Engineer: The target is a four helix bundle protein from a Deltaproteobacteria bacterium: MTALTRPALGGGGAASRAKELQVQNFQCYQLSIGAVRMVRPLIERIEVHDRDLGRQLRRCVSSVPLNVAEGSRSAGRNRQARYANAMGSARESTACLETAEALGYLGADELPVAVDRLDHIVAILFRLCR

The starting binder is a nanobody: EVQLVESGGGVVQPGGSLRLSCAASGFDFGGYAMYWYRQAAGIERELIARIAHDGTAKYVDSVKGRFTISRDNSENTMYLQMNSLRAEDTGLYYCAKIDFDEDSPGAEIIWGQGTLVTVSS

Co-folded model of the target and the binder:
Amino acid sequence: MTALTRPALGGGGAASRAKELQVQNFQCYQLSIGAVRMVRPLIERIEVHDRDLGRQLRRCVSSVPLNVAEGSRSAGRNRQARYANAMGSARESTACLETAEALGYLGADELPVAVDRLDHIVAILFRLCR
Amino acid sequence: EVQLVESGGGVVQPGGSLRLSCAASGFDFGGYAMYWYRQAAGIERELIARIAHDGTAKYVDSVKGRFTISRDNSENTMYLQMNSLRAEDTGLYYCAKIDFDEDSPGAEIIWGQGTLVTVSS
Repeated sequence: MTALTRPALGGGGAASRAKELQVQNFQCYQLSIGAVRMVRPLIERIEVHDRDLGRQLRRCVSSVPLNVAEGSRSAGRNRQARYANAMGSARESTACLETAEALGYLGADELPVAVDRLDHIVAILFRLCR
Repeated sequence: EVQLVESGGGVVQPGGSLRLSCAASGFDFGGYAMYWYRQAAGIERELIARIAHDGTAKYVDSVKGRFTISRDNSENTMYLQMNSLRAEDTGLYYCAKIDFDEDSPGAEIIWGQGTLVTVSS
């Protein structure tokens, strides 16, 4: 017996929230794939100077969409843990980019778009963790 | 439709203060980093301050200690408190946000109309 659902009037109800969460998760996944594509050429430039920092950035930025995908198949504390891991990886990715700029591997003008995309992803994940 | 509307500009003496506002609509304001830029006559717009979704702020060196960026996500509004104003602070002040293409690396900056700040003796 499927649980009863009520039509949404003005956006309320459990079915409406479940669909909203599904839409937010898919959007977050797409944004995170876009972030990987955006960051890839920066990784390549960092690696010319510092293989270890580039490898760290590759690992953490790629972890974002992987954890988002896993969280979408999880529930409860497992979902929260996956989304929290994705947030941590996004923040670590930002730190790697900022470190690369501080070390002179990237120009300051190359960071804002990537850093903002990661910030937006974190904002979505924060809401998904609730 | 995304809209960003600046207000609070005006004429002020050197050393004075102004508070700018940026009213945002048409998007999830609380999920985006927001920016203040300024443009003096004859030069390109320059970034002056950035505020992340969680309120973490960064500034260019020329305004550190004098300007404070803040946001009220419940009112969809960003602010710039400008103190100790100097003649070189004169210009059009714009708020901005970045729109991202979904799964591609594309992005575009969305601008407000600007509010004029004039610092003159």

Where does it sit?

Analyst: Its CDR1 and CDR2 loops lie mainly along the target helix carrying D116, D119, H120 and R127. CDR3 covers target V113 and R117 and reaches another helix between Q30 and M38. Numbering is sequential along each chain, not an antibody scheme. All structures and binding effects here are computed rather than measured.

Engineer: With the start as the reference, what do G31H and A52D do?

Analyst: Binder G31 hydrogen-bonds through its backbone to target H120, and A52 grazes target D119. Predicted affinity decreases sharply. The candidate has no reliable placement; an aspartate beside D119 may be repelled, but neither replacement is isolated.

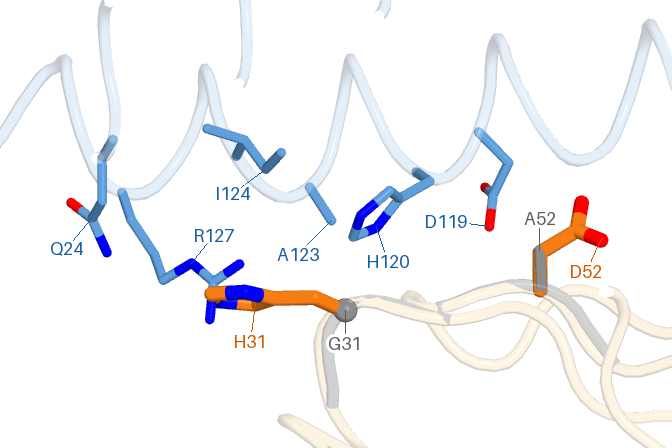
G31H and A52D are laid onto the reference pose near target D119 and H120, with old side chains gray, new ones orange and target residues blue. Here and below, any dashes link polar atoms that lie close in one sampled model; the discussion ignores those that don't recur across predictions.

Engineer: What about D28Y with I98Q?

Analyst: Binder D28 forms a salt bridge with target R127, while I98 rests against target V113 and D116. The modelled interface deteriorates greatly. Y28 touches R127 without pairing charges, and Q98 keeps V113 and hydrogen-bonds to D116. Binder Y32 and E102 also lose hydrogen bonds, so the losses probably outweigh the new bond.

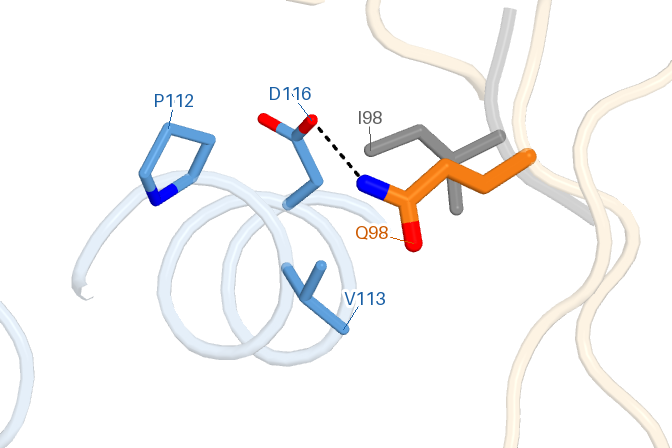
I98Q is shown with target P112, V113 and D116.

Engineer: And D103H?

Analyst: In CDR3, D103 lies against target Q30 and I33, its backbone bonded to target R37. The replacement is predicted to be tolerated, with no gain, so the reference stays. Histidine keeps Q30 and the backbone bond, suggesting the charge is dispensable.

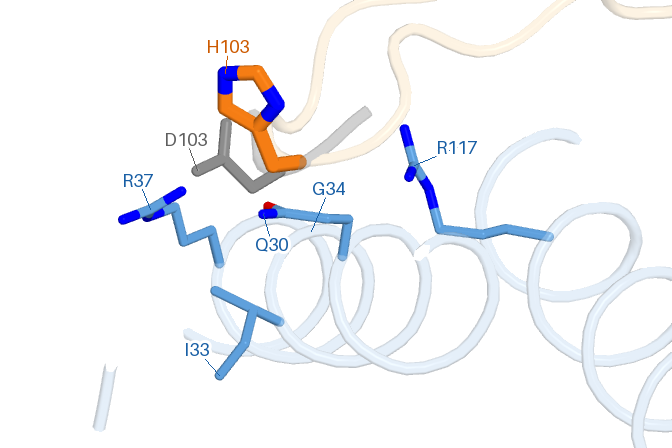
D103H appears beside target Q30, I33 and R37.

Engineer: How does Y32L fare?

Analyst: Y32 in CDR1 both leans on and hydrogen-bonds to target H120. Leucine is predicted to impair binding severely. No dependable pose emerges, though losing both ring and hydroxyl is a plausible cause.

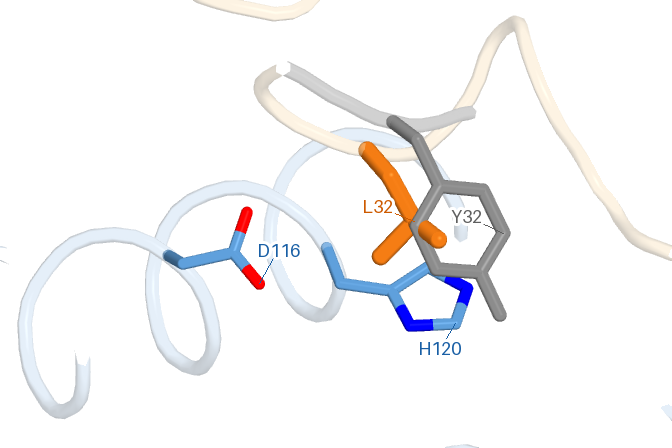
Y32L is shown with target D116 and H120.

Engineer: What happens with G30E and H53T?

Analyst: Binder G30 has no stable contact. H53 hydrogen-bonds to target D119 and touches target V122 and A123. Predicted affinity increases, and this candidate becomes the reference. E30 forms a salt bridge with target R127, while T53 keeps the D119 bonds and A123 contact. The added charge pair may explain the gain, although either replacement could contribute.

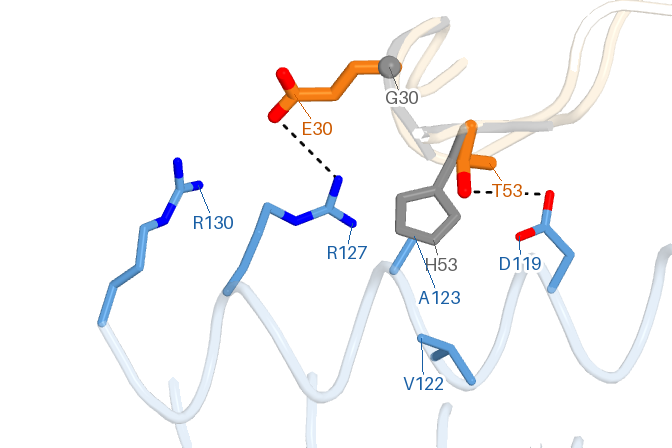
H53T and G30E appear with target D119, A123 and R127.

Engineer: And S104G on that background?

Analyst: Binder S104 bonds to target R117 through its backbone. The replacement is predicted to improve binding and is carried forward. Glycine keeps that bond, while binder G106 loses its own to R117. The contacts don't explain the gain; glycine may ease the loop's conformation.

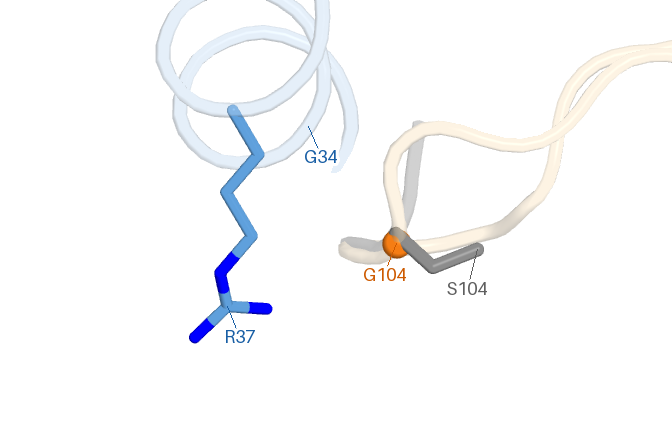
S104G is shown near target G34 and R37.

Engineer: What about D103G with G104D?

Analyst: Binder D103 touches target Q30 and I33, with backbone bonds to target G34 and R37; G104 bonds to target R117. Predicted affinity is lower, so the reference stands. D104 gains a salt bridge with R37, but G103 gives up the packing and trades its G34 bond for one to Q30. Binder E102 loses backbone bonds too, suggesting a less well seated loop.

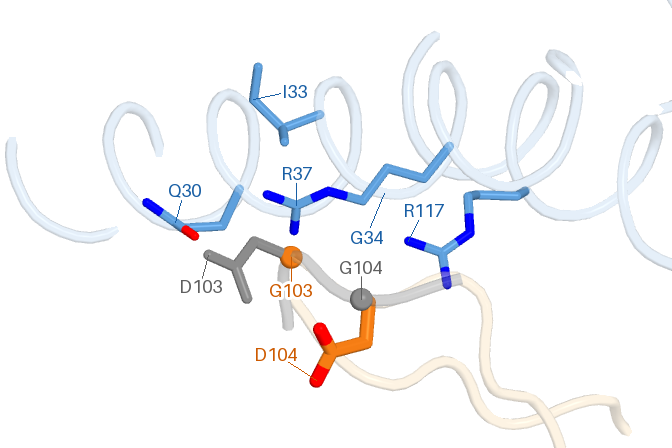
D103G and G104D appear with target Q30, I33, R37 and R117.

Engineer: What does F100W do?

Analyst: F100 in CDR3 nestles among target D116, R117 and H120. The modelled interface deteriorates. Tryptophan adds contact with target L31 and a bond to target V113's backbone, but binder I98 loses D116. The larger ring may crowd its neighbours.

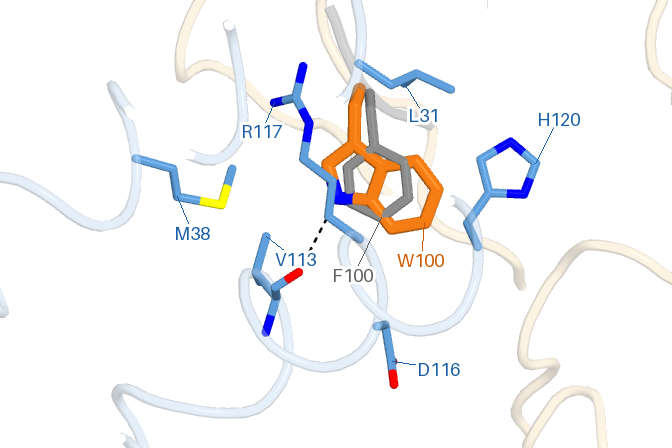
F100W is shown among target L31, V113, D116, R117 and H120.

Engineer: And A33T with G104N?

Analyst: Binder A33 only brushes target D116 and D119, and G104 has its backbone bond to target R117. The pair is predicted to be highly damaging. Yet T33 presses against D116 and bonds to D119, and N104 keeps the backbone bond, so the contacts leave this unexplained.

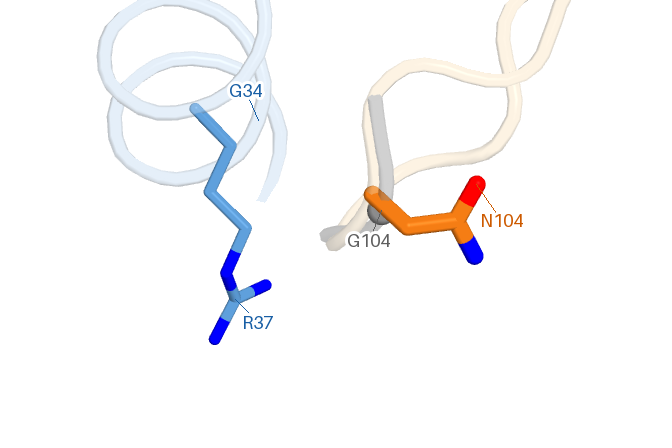
G104N appears beside target G34 and R37.

Engineer: How about D103Q?

Analyst: Binder D103 still meets target Q30, I33, G34 and R37. Predicted affinity is essentially unchanged, and the reference keeps aspartate. Glutamine reproduces those contacts, again suggesting that packing and backbone bonds matter more here than charge.

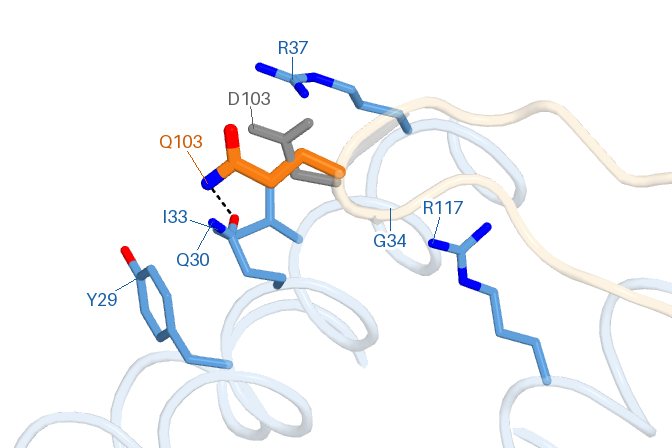
D103Q is shown with target Q30, I33, G34 and R37.

Engineer: What comes of T53S with P105V?

Analyst: Binder T53 sits against target D119 and A123, and P105 against target R37 and M38. Predicted affinity decreases steeply. Serine keeps the D119 hydrogen bonds but loses the packing, valine finds no lasting contact, and binder F100 and E102 lose contacts too. Threonine's methyl group, proline's loop-shaping ring, or both may be missed.

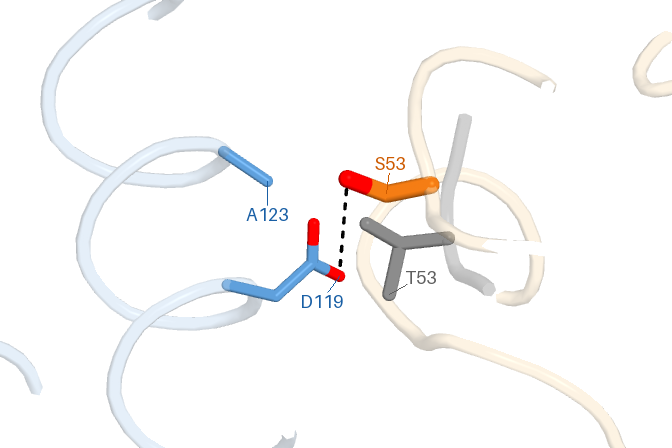
T53S appears with target D119 and A123.

Engineer: And G31F together with D103G and G104D?

Analyst: Binder G31 and G104 make backbone bonds to target H120 and R117 respectively, and D103 lies on target Q30 and I33. The candidate is predicted to impair binding. F31 covers target A123, I124 and R127, and D104 pairs with target R37. However, the packing at binder position 103 disappears, as do binder D28's salt bridge and Y32's hydrogen bond. The CDR3 pair is unfavorable without G31F too, so phenylalanine need not be at fault.

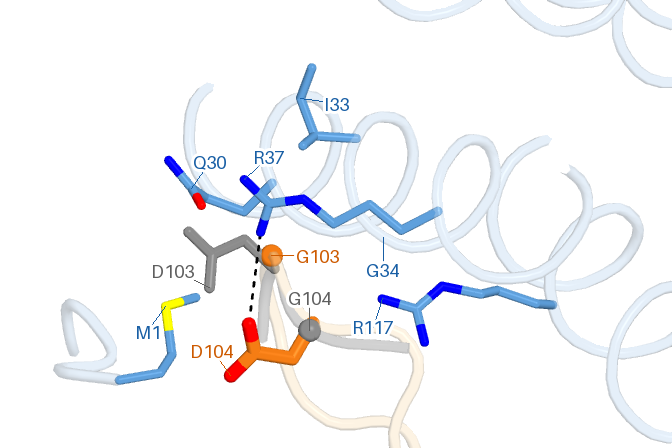
D103G and G104D are shown near target Q30, G34, R37 and R117.

Engineer: What about D28F, G31L and R50N?

Analyst: Binder D28 and R50 form salt bridges with target R127 and D116 respectively, and G31 bonds to target H120. The modelled interface improves, making this the reference. F28 lies against target L4 and R127, and binder L31 keeps the backbone bond while covering target A123, I124 and R127. N50 has no consistent partner, and binder Y32 loses its hydrogen bond. Added nonpolar contact plausibly outweighs these losses, but no single replacement can take the credit.

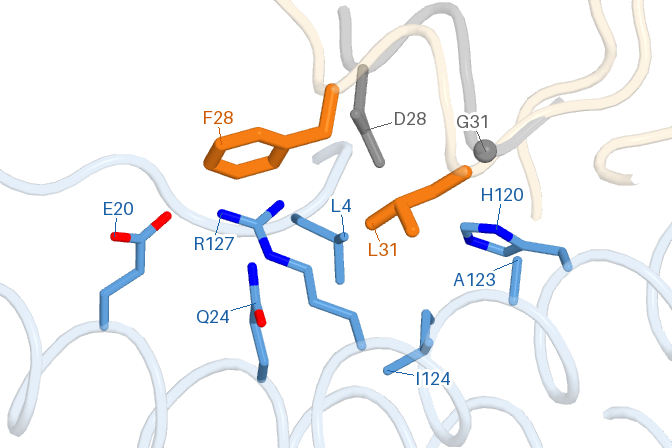
G31L and D28F appear with target L4, A123, I124 and R127.

Engineer: From there, what do F28D, D101Y and E102D do?

Analyst: Binder F28 touches target L4 and R127. D101 and E102 make backbone bonds to target R117, and E102 also meets target Q30 and L31. Predicted affinity holds about level, so the reference stays. D28 restores the R127 salt bridge, Y101 merely skims R117, and D102 keeps only the R117 bond. These changes may offset one another, or each may matter little.

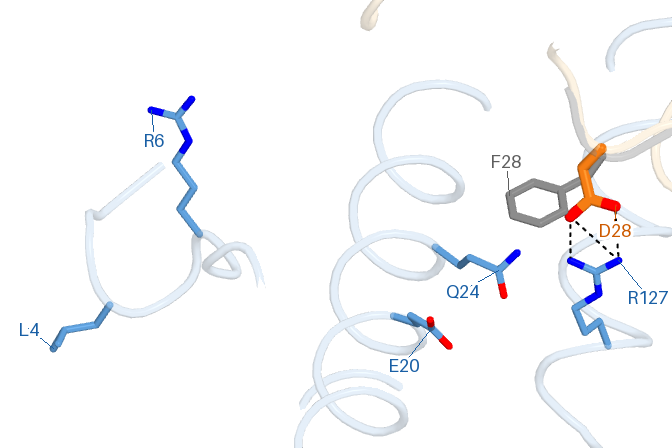
F28D is shown with target L4, R6 and R127.

Engineer: And F28D with G104D?

Analyst: Again binder F28 rests on target L4 and R127, and G104 bonds to target R117. The pair is predicted to be tolerated, without displacing the reference. D28 pairs with R127 and D104 keeps the backbone bond, while binder E30 gains a salt bridge with target R130 and binder E102 loses a backbone bond. Glycine therefore seems optional at 104, at least in this combination.

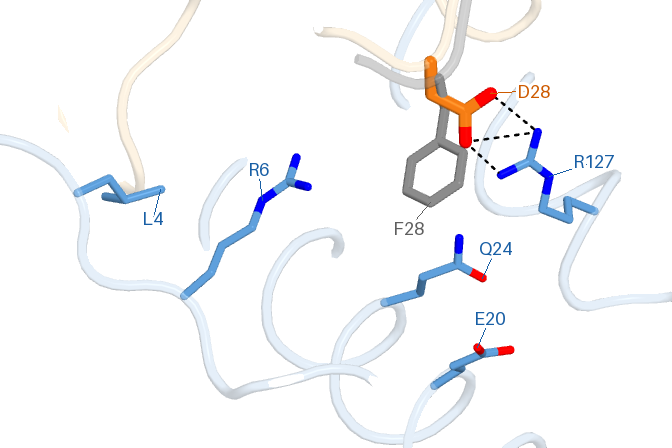
F28D appears near target L4, Q24 and R127.

Engineer: Which candidate leads overall?

Analyst: The one carrying D28F, G30E, G31L, R50N, H53T and S104G. Its interface is confidently modelled, and its predicted affinity is far higher than the start's: EVQLVESGGGVVQPGGSLRLSCAASGFFFELYAMYWYRQAAGIERELIANIATDGTAKYVDSVKGRFTISRDNSENTMYLQMNSLRAEDTGLYYCAKIDFDEDGPGAEIIWGQGTLVTVSS

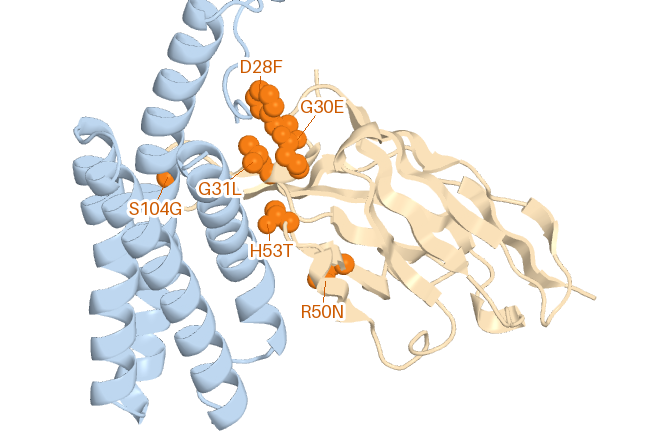
The whole complex shows the target in pale blue and the binder in pale orange, with side chains that differ from the start as orange spheres.

Engineer: So what does this target want from a binder?

Analyst: In CDR1, the predictions favor an acid at 30 facing target R127, leucine at 31 over target A123 and I124, and tyrosine at 32 against target H120. Position 28 accepts phenylalanine or aspartate. Binder T53 suits target D119 and A123, while Y35 and K58, never varied, engage target D116 and E98. In CDR3, they favor I98 and F100 around target D116, P105 against target R37 and M38, and a backbone that bonds to target R37 and R117. Position 103 takes aspartate, histidine or glutamine, and 104 prefers glycine to serine.

They disfavor leucine at 32 and tryptophan at 100, along with the pairs G31H/A52D, D28Y/I98Q, A33T/G104N, T53S/P105V and D103G/G104D. Preferences drawn from combined replacements remain tentative, and extra contacts alone do not ensure higher predicted affinity.